The surface this nanobody covers on its target, a group-specific protein from Bacillaceae, combines helices and loops, with hydrophobic side chains set among charged ones.

Target sequence: MKFYVASSFKNIPMVRAVTESLRAAGHRLTYDWTQNERASTAKDLERIGQDEKRAILEADVVIVLLPGGKGTHVELGIALAWEKSIYLYSKVPLSLNDSTTFYHLPEIRHITGGLDEFLLLINNHYTYQEASYEQH

Starting nanobody: QVQLVESGGGLVQAGGSLRLSCTASGRTFSLAATAWFRQAPGKEREFLATVVLDDDSTYYMDSVKGRFTISRDKGKNTVYLQMDSLKPEDTAVYYCTAGEADSHYWDYWGQGTQVTVSS

Modelled complex:
């Protein structure tokens, strides 16, 4: 499957771990914002925003790694509006202060706990369903 | 406003070691992570490694994993890149970068420091 990872720079090691695990299972990342270089003009920001928007549209699954920032929540909103399959992951249960109304929509799959267990769940869910497609 | 200054570059023989420093000044409280990039002549810039400032968690690209190590001196707002087992292909200009949590690009870049590895 094609996937997009929504998070912030506070979570880069977790973003990389998720990305590499899913790529090792034959899935494709639609955009890697962790390796974006400098953006020094409004035009640069527009290009990045357009690339991210297109990448979310192309994704089969959007994976939101909490805690997120403002950009993460924009990505979640885009994914919700386009009715993407959404996983919302946190290491610990969310408190009310760390939560927003959109996290509690019934179409979002919440996963709390260990990252390895989360990755196992994702890879097992999609591996059988994606086997013939991902061989291309 | 954040300013980043790299130091510690130079000439080293293959198999040798070098430690780069990156000192941040200005409104550093807004930073979420620092990273090292490099650019060899005629090639695109390459992301190498990062450290998250809140919890010191790190990530290394496979090309440098096991050879390069990030560390910090929080009291000096300084991040180090320890480079061991250097190879001629590590020859590049090395850039210190930093990003704020909500950015999907590295906001601040140093001027770069040259590392040359001779065979």
């Amino acid at each position: 499957m094609k996937f997009y990872v929504a998070s912030s720079f506070k979570n880069i090691p977790m973003v990389r771990a998720v990305t590499e695990s899913l790529r090792a299972a034959g899935h494709r990342l639609t955009y890697d914002w962790t390796q974006n270089e400098r953006a020094s003009t409004a035009k640069d920001l527009e290009r990045i925003g357009q690339d991210e928007k297109r990448a979310i549209l192309e994704a089969d699954v959007v994976i939101v790694l909490l805690p997120g920032g403002k950009g993460t929540h924009v990505e979640l909103g885009i994914a919700l509006a386009w009715e993407k399959s959404i996983y919302l992951y946190s290491k610990v249960p969310l408190s009310l202060n760390d939560s927003t109304t959109f996290y509690h929509l019934p179409e979002i799959r919440h996963i709390t706990g260990g990252l390895d267990e989360f990755l196992l769940l994702i890879n097992n869910h999609y591996t059988y369903q994606e086997a013939s497609y991902e061989q291309h | 406003q954040v300013q980043l200054v790299e130091s510690g570059g130079g000439l080293v023989q293959a198999g040798g070691s070098l430690r780069l420093s990156c000192t941040a000044s200005g409104r550093t409280f807004s930073l979420a992570a620092t990273a090292w990039f490099r650019q060899a002549p005629g090639k695109e810039r390459e992301f190498l490694a990062t450290v998250v400032l809140d919890d010191d968690s790190t990530y290394y690209m496979d090309s440098v994993k096991g050879r390069f190590t990030i560390s910090r001196d929080k009291g000096k707002n300084t991040v180090y890149l320890q480079m061991d087992s250097l190879k001629p292909e590590d020859t590049a200009v090395y850039y210190c970068t930093a990003g704020e949590a909500d950015s999907h690009y590295w906001d601040y870049w140093g001027q770069g420091t040259q590392v040359t590895v001779s065979s």

Residues are numbered sequentially along each chain, not by an antibody scheme. Every structure and binding effect described here is computed rather than measured. Each variant alters the nanobody and is compared with the reference, the best design so far.

What does T58V/Y59W do to the starting design?

Prediction: The modelled interaction gets stronger, and this variant becomes the reference. In CDR2, Tyr59 rests on the target's Pro13 and Arg16; the larger Trp also reaches Ala17 and Glu20, plausibly covering the helix better. Position 58 only grazes target Pro13 either way. The binder's Trp106 gains a backbone hydrogen bond with target Asn36.

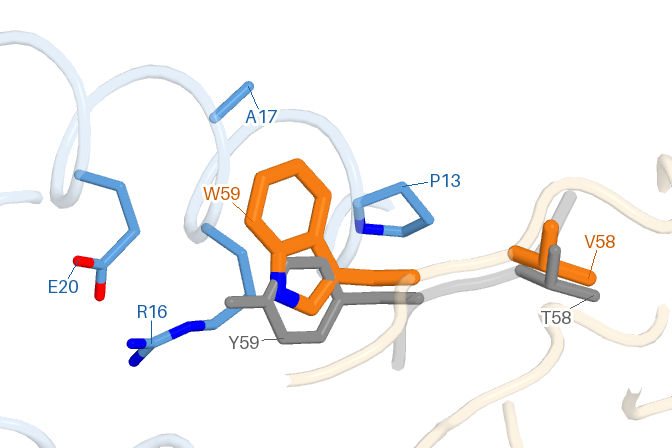
T58V/Y59W beside target Pro13, Arg16, Ala17 and Glu20, with old side chains gray, new ones orange and target residues blue. Here and below, any dashes link polar atoms that lie close in one sampled model; a bond that most other predictions lack is treated as absent in the text.

How does A33R/W59M compare?

Prediction: The pair is computed to be strongly unfavorable, with no reliable binding pose. Ala33 in CDR1 lies at the edge of target Phe9 and Ile12, a hydrophobic setting that may not suit Arg. Met also gives up Trp59's broad ring.

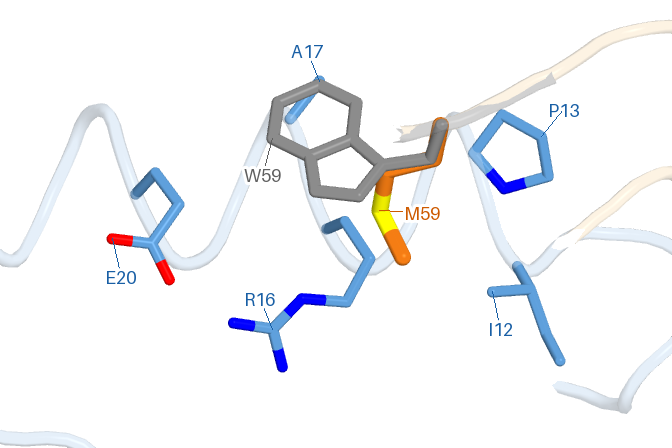
W59M laid onto the reference pose, near target Pro13, Arg16, Ala17 and Glu20.

What follows from A33W/Y105R?

Prediction: The modelled interaction gets much weaker, and the pose is uncertain. Tyr105 in CDR3 lies against target Ala39, Leu45 and Ile48, probably poor partners for charged Arg. Trp33 is hydrophobic but may be too bulky.

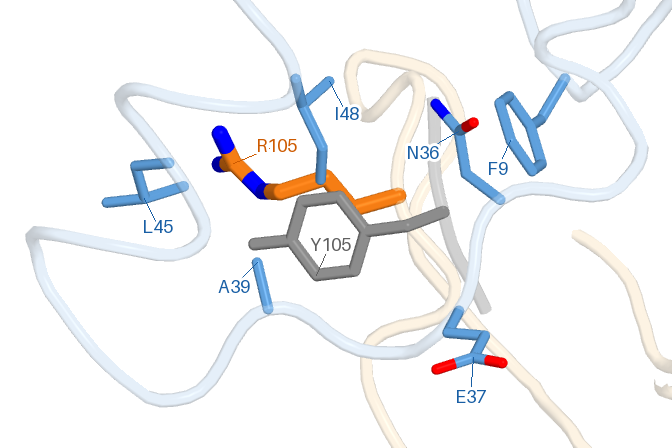
Y105R near target Ala39, Leu45 and Ile48.

What happens with V52Y/S57R in CDR2?

Prediction: A much weaker interaction is modelled, without a dependable pose. Val52 sits against target Lys10 and Pro13, and Ser57 skims that proline. Larger side chains could crowd this spot, and Arg adds positive charge near the lysine.

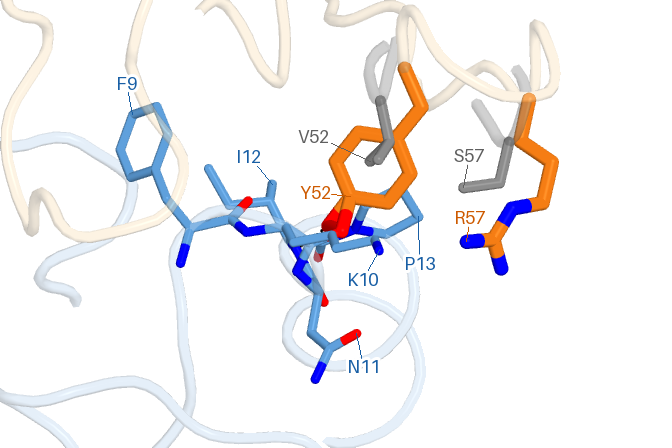
V52Y/S57R near target Lys10, Ile12 and Pro13.

How does G99D/Y105I fare in CDR3?

Prediction: It is computed to be very unfavorable, leaving the placement unresolved. Asp brings charge to where Gly99 brushes target Phe9. Ile keeps position 105 hydrophobic but may lack Tyr's reach to target Leu45 and Ile48.

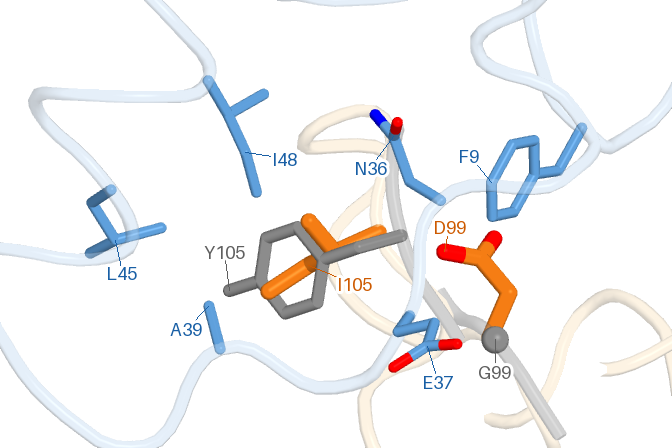
G99D/Y105I near target Phe9, Ala39, Leu45 and Ile48.

What is the effect of A33D/D107N?

Prediction: The modelled interaction weakens sharply, and no trustworthy pose emerges. Asp33 would put a carboxylate beside target Phe9 and Ile12. In CDR3, Asn107 removes a negative charge that lightly touches target Arg38. Either could be responsible.

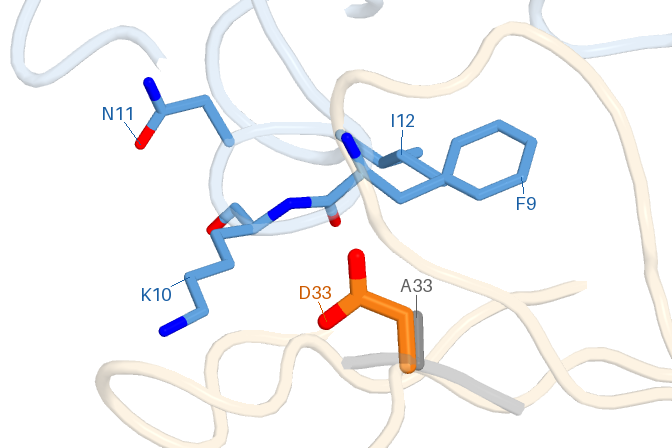
A33D laid onto the reference pose, near target Phe9 and Ile12.

What about W59Y/H104N?

Prediction: The modelled interaction gets much weaker. Tyr59 loses target Glu20. In CDR3, Asn104 keeps His104's hydrogen bonds to target Asn36 and Glu52 but loses the bond to the Ser7 backbone and the packing on Trp33. The binder's Ser103 gains target Phe9, while its Asp102 slips off Gly69. These changes do not clearly explain so large a drop.

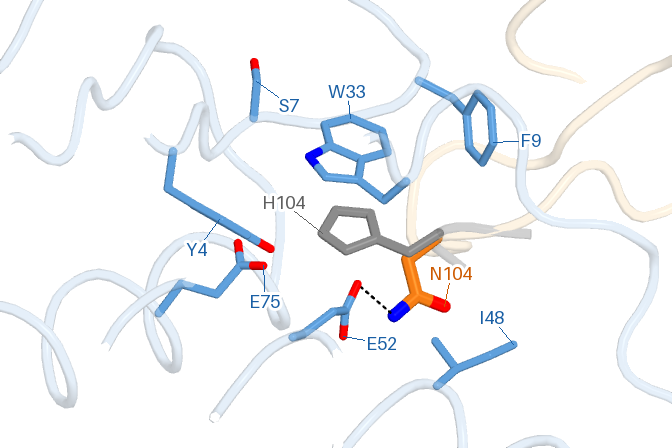
H104N near target Ser7, Trp33 and Glu52.

And W59Y/H104W?

Prediction: This pair is computed to be highly unfavorable, with no credible pose. Trp may overfill the space His104 occupies among target Ser7, Trp33 and Glu52, while Tyr59 offers the helix a smaller ring.

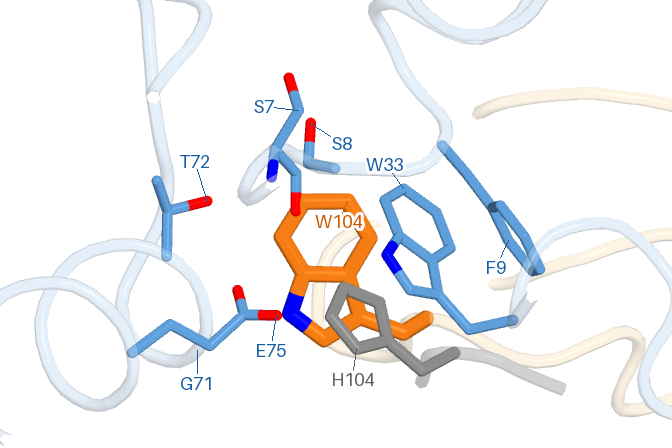
H104W laid onto the reference pose, near target Ser7, Phe9 and Trp33.

How does E100Y/D102T change things in CDR3?

Prediction: The modelled interaction gets stronger, making this the reference. Position 100 still only brushes target Phe9. Thr102 makes no lasting contact, giving up Asp102's packing on target Gly69 and Lys70 and its hydrogen bonds to the Lys70 and Gly71 backbone. Elsewhere, the binder's Phe47 gains target Arg16 and Thr34 and its Tyr105 gains Asn36, while its Trp109 loses Arg38. The local contacts do not explain the improvement.

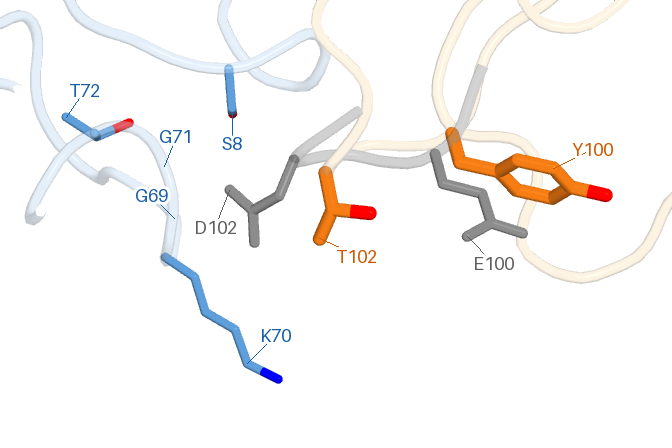
E100Y/D102T near target Gly69, Lys70 and Gly71.

What does T50F/S57L do in CDR2?

Prediction: A large weakening is computed, and the pose is in doubt. Thr50 already fits against target Ile12 and Pro13, with Ser57 at the proline's edge. Phe and Leu suit these partners chemically but may not have room.

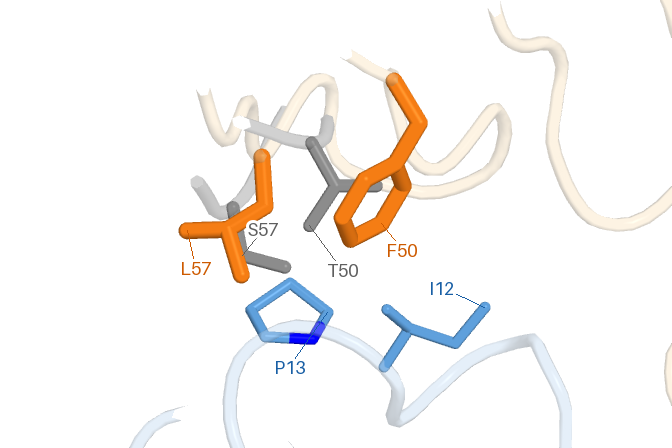
T50F/S57L beside target Ile12 and Pro13.

What comes of A32D/G99N?

Prediction: The substitutions are computed to be strongly unfavorable together, with no settled pose. Ala32 in CDR1 and Gly99 both skim target Phe9. Although Asp32 might pair with nearby target Lys10, polar groups around the aromatic ring may cost more.

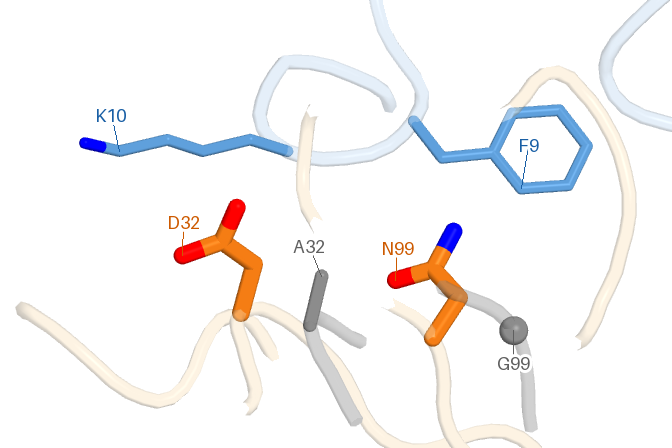
A32D/G99N beside target Phe9 and Lys10.

How does A33F/A101G perform?

Prediction: The modelled interaction is far weaker and cannot be placed reliably. Phe33 again adds bulk beside target Phe9 and Ile12. Ala101 in CDR3 rests on target Lys10 and forms a backbone hydrogen bond with Phe9; Gly removes its methyl and may loosen the loop.

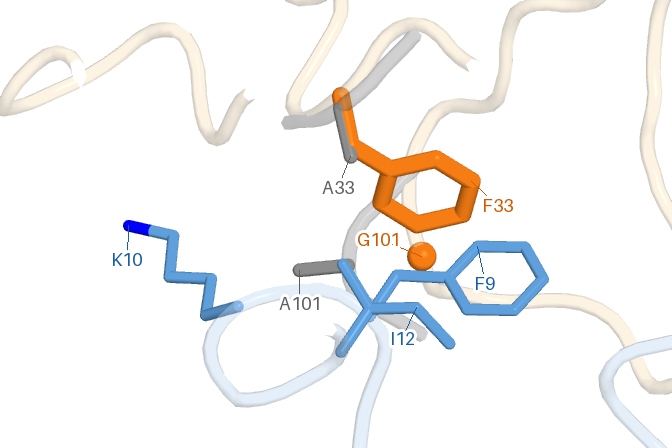
A33F/A101G laid onto the reference pose, near target Phe9, Lys10 and Ile12.

What happens with G99A/H104D?

Prediction: The pair is computed to be favorable and becomes the reference. Ala99 packs against target Phe9, which Gly only grazed. The binder's Ser103 also gains Phe9 and its Met61 gains Glu20, while its Arg45 and Phe47 lose packing on Glu37 and Thr34, respectively. Asp104 keeps the backbone bond to target Asn36, loses Ser7 and Trp33, and trades a hydrogen bond to Glu52 for a close like charge. Better packing on Phe9 may outweigh that repulsion, but neither substitution is tested alone.

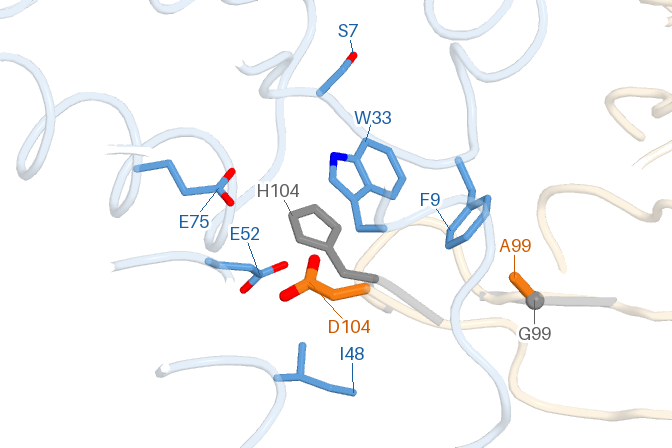
G99A/H104D near target Phe9, Trp33 and Glu52.

What does S103I/Y105P do in CDR3?

Prediction: The modelled interaction gets much weaker, with no convincing pose. Branched Ile may crowd Ser103's place against target Phe9. Pro constrains the backbone and removes the Tyr105 ring that spans target Asn36, Arg38, Ala39, Leu45 and Ile48.

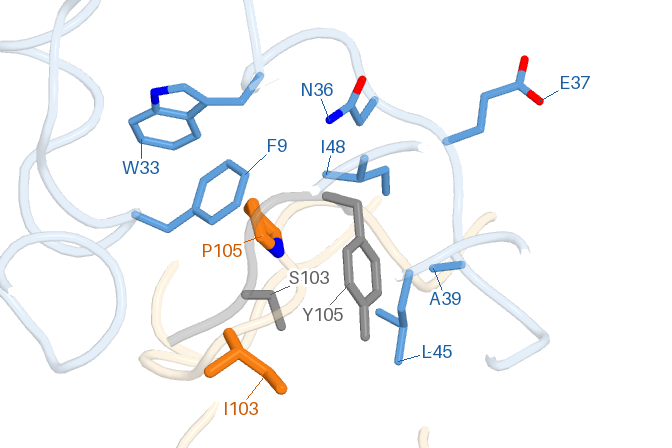
S103I/Y105P laid onto the reference pose, near target Phe9, Leu45 and Ile48.

How does W59Y/Y105N compare?

Prediction: It is computed to be very unfavorable, and the pose is unreliable. Position 59 gets a smaller ring for the target's helix, and short, polar Asn105 probably cannot cover target Leu45 and Ile48 as Tyr does.

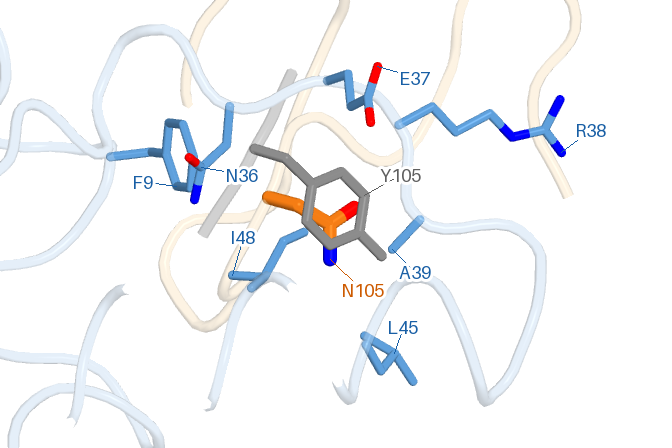
Y105N near target Ala39, Leu45 and Ile48.

What is the effect of F29S/V52T?

Prediction: A stronger interaction is modelled, so this variant becomes the reference. Position 29 in CDR1 has no persistent target contact before or after. Thr52, similar in shape to Val, stays against target Pro13. The binder's Arg45, Phe47 and Thr50 gain packing on target Glu37, Thr34 and Pro13, respectively, while its Met61 loses Glu20. The substituted residues' own contacts leave the gain unexplained.

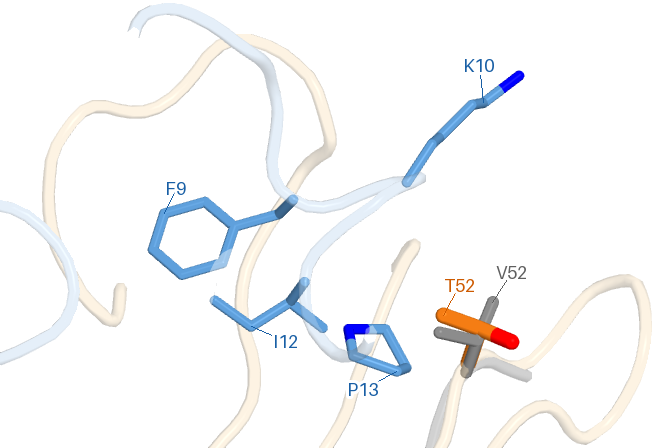
V52T near target Lys10, Ile12 and Pro13.

The best design overall carries F29S/V52T/T58V/Y59W/G99A/E100Y/D102T/H104D. Its modelled interaction is much stronger than that of the starting nanobody, and its interface is predicted with confidence.

Final nanobody: QVQLVESGGGLVQAGGSLRLSCTASGRTSSLAATAWFRQAPGKEREFLATVTLDDDSVWYMDSVKGRFTISRDKGKNTVYLQMDSLKPEDTAVYYCTAAYATSDYWDYWGQGTQVTVSS

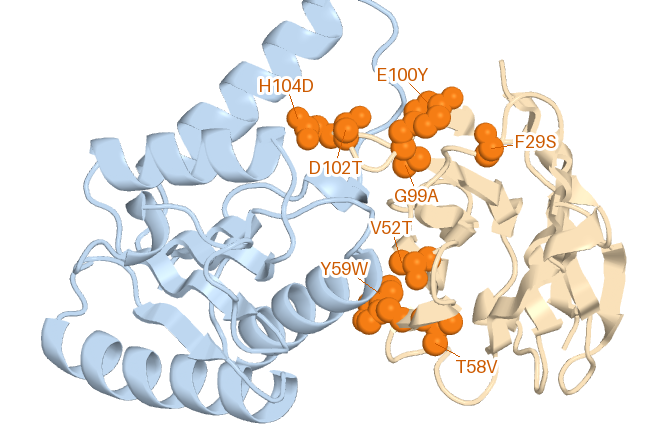
The final complex, with the target pale blue, the binder pale orange and side chains that differ from the start as orange spheres.

What, then, does this target want from a binder?

The predictions favor aromatic side chains at the main packing sites. The binder's Trp59 covers target Pro13, Arg16 and Ala17, and its Tyr105 reaches Leu45 and Ile48. Its Trp106, never varied, packs on target Phe9 and Ile12 and hydrogen bonds to the backbone of Thr34, Asn36 and Arg38. The framework contributes too, with Phe47 on target Ile12, Arg16 and Thr34, and Arg45 forming a salt bridge with target Glu37.

Around target Phe9 and Lys10, the predictions favor small binder residues: Ala32, Ala33, Ala99, Ala101 and Ser103. Near target Pro13 they favor the compact Thr50, Thr52 and Ser57. Binder position 102 appears not to need a target contact, and position 104 tolerates Asp alongside Ala99, though Asp is not shown to help.

The predictions argue against bulk or charge at binder position 33, Asp or Asn at 99, large side chains at 50, 52 and 57, and replacing Trp59 or Tyr105. Because every variant pairs substitutions, these preferences remain inferences.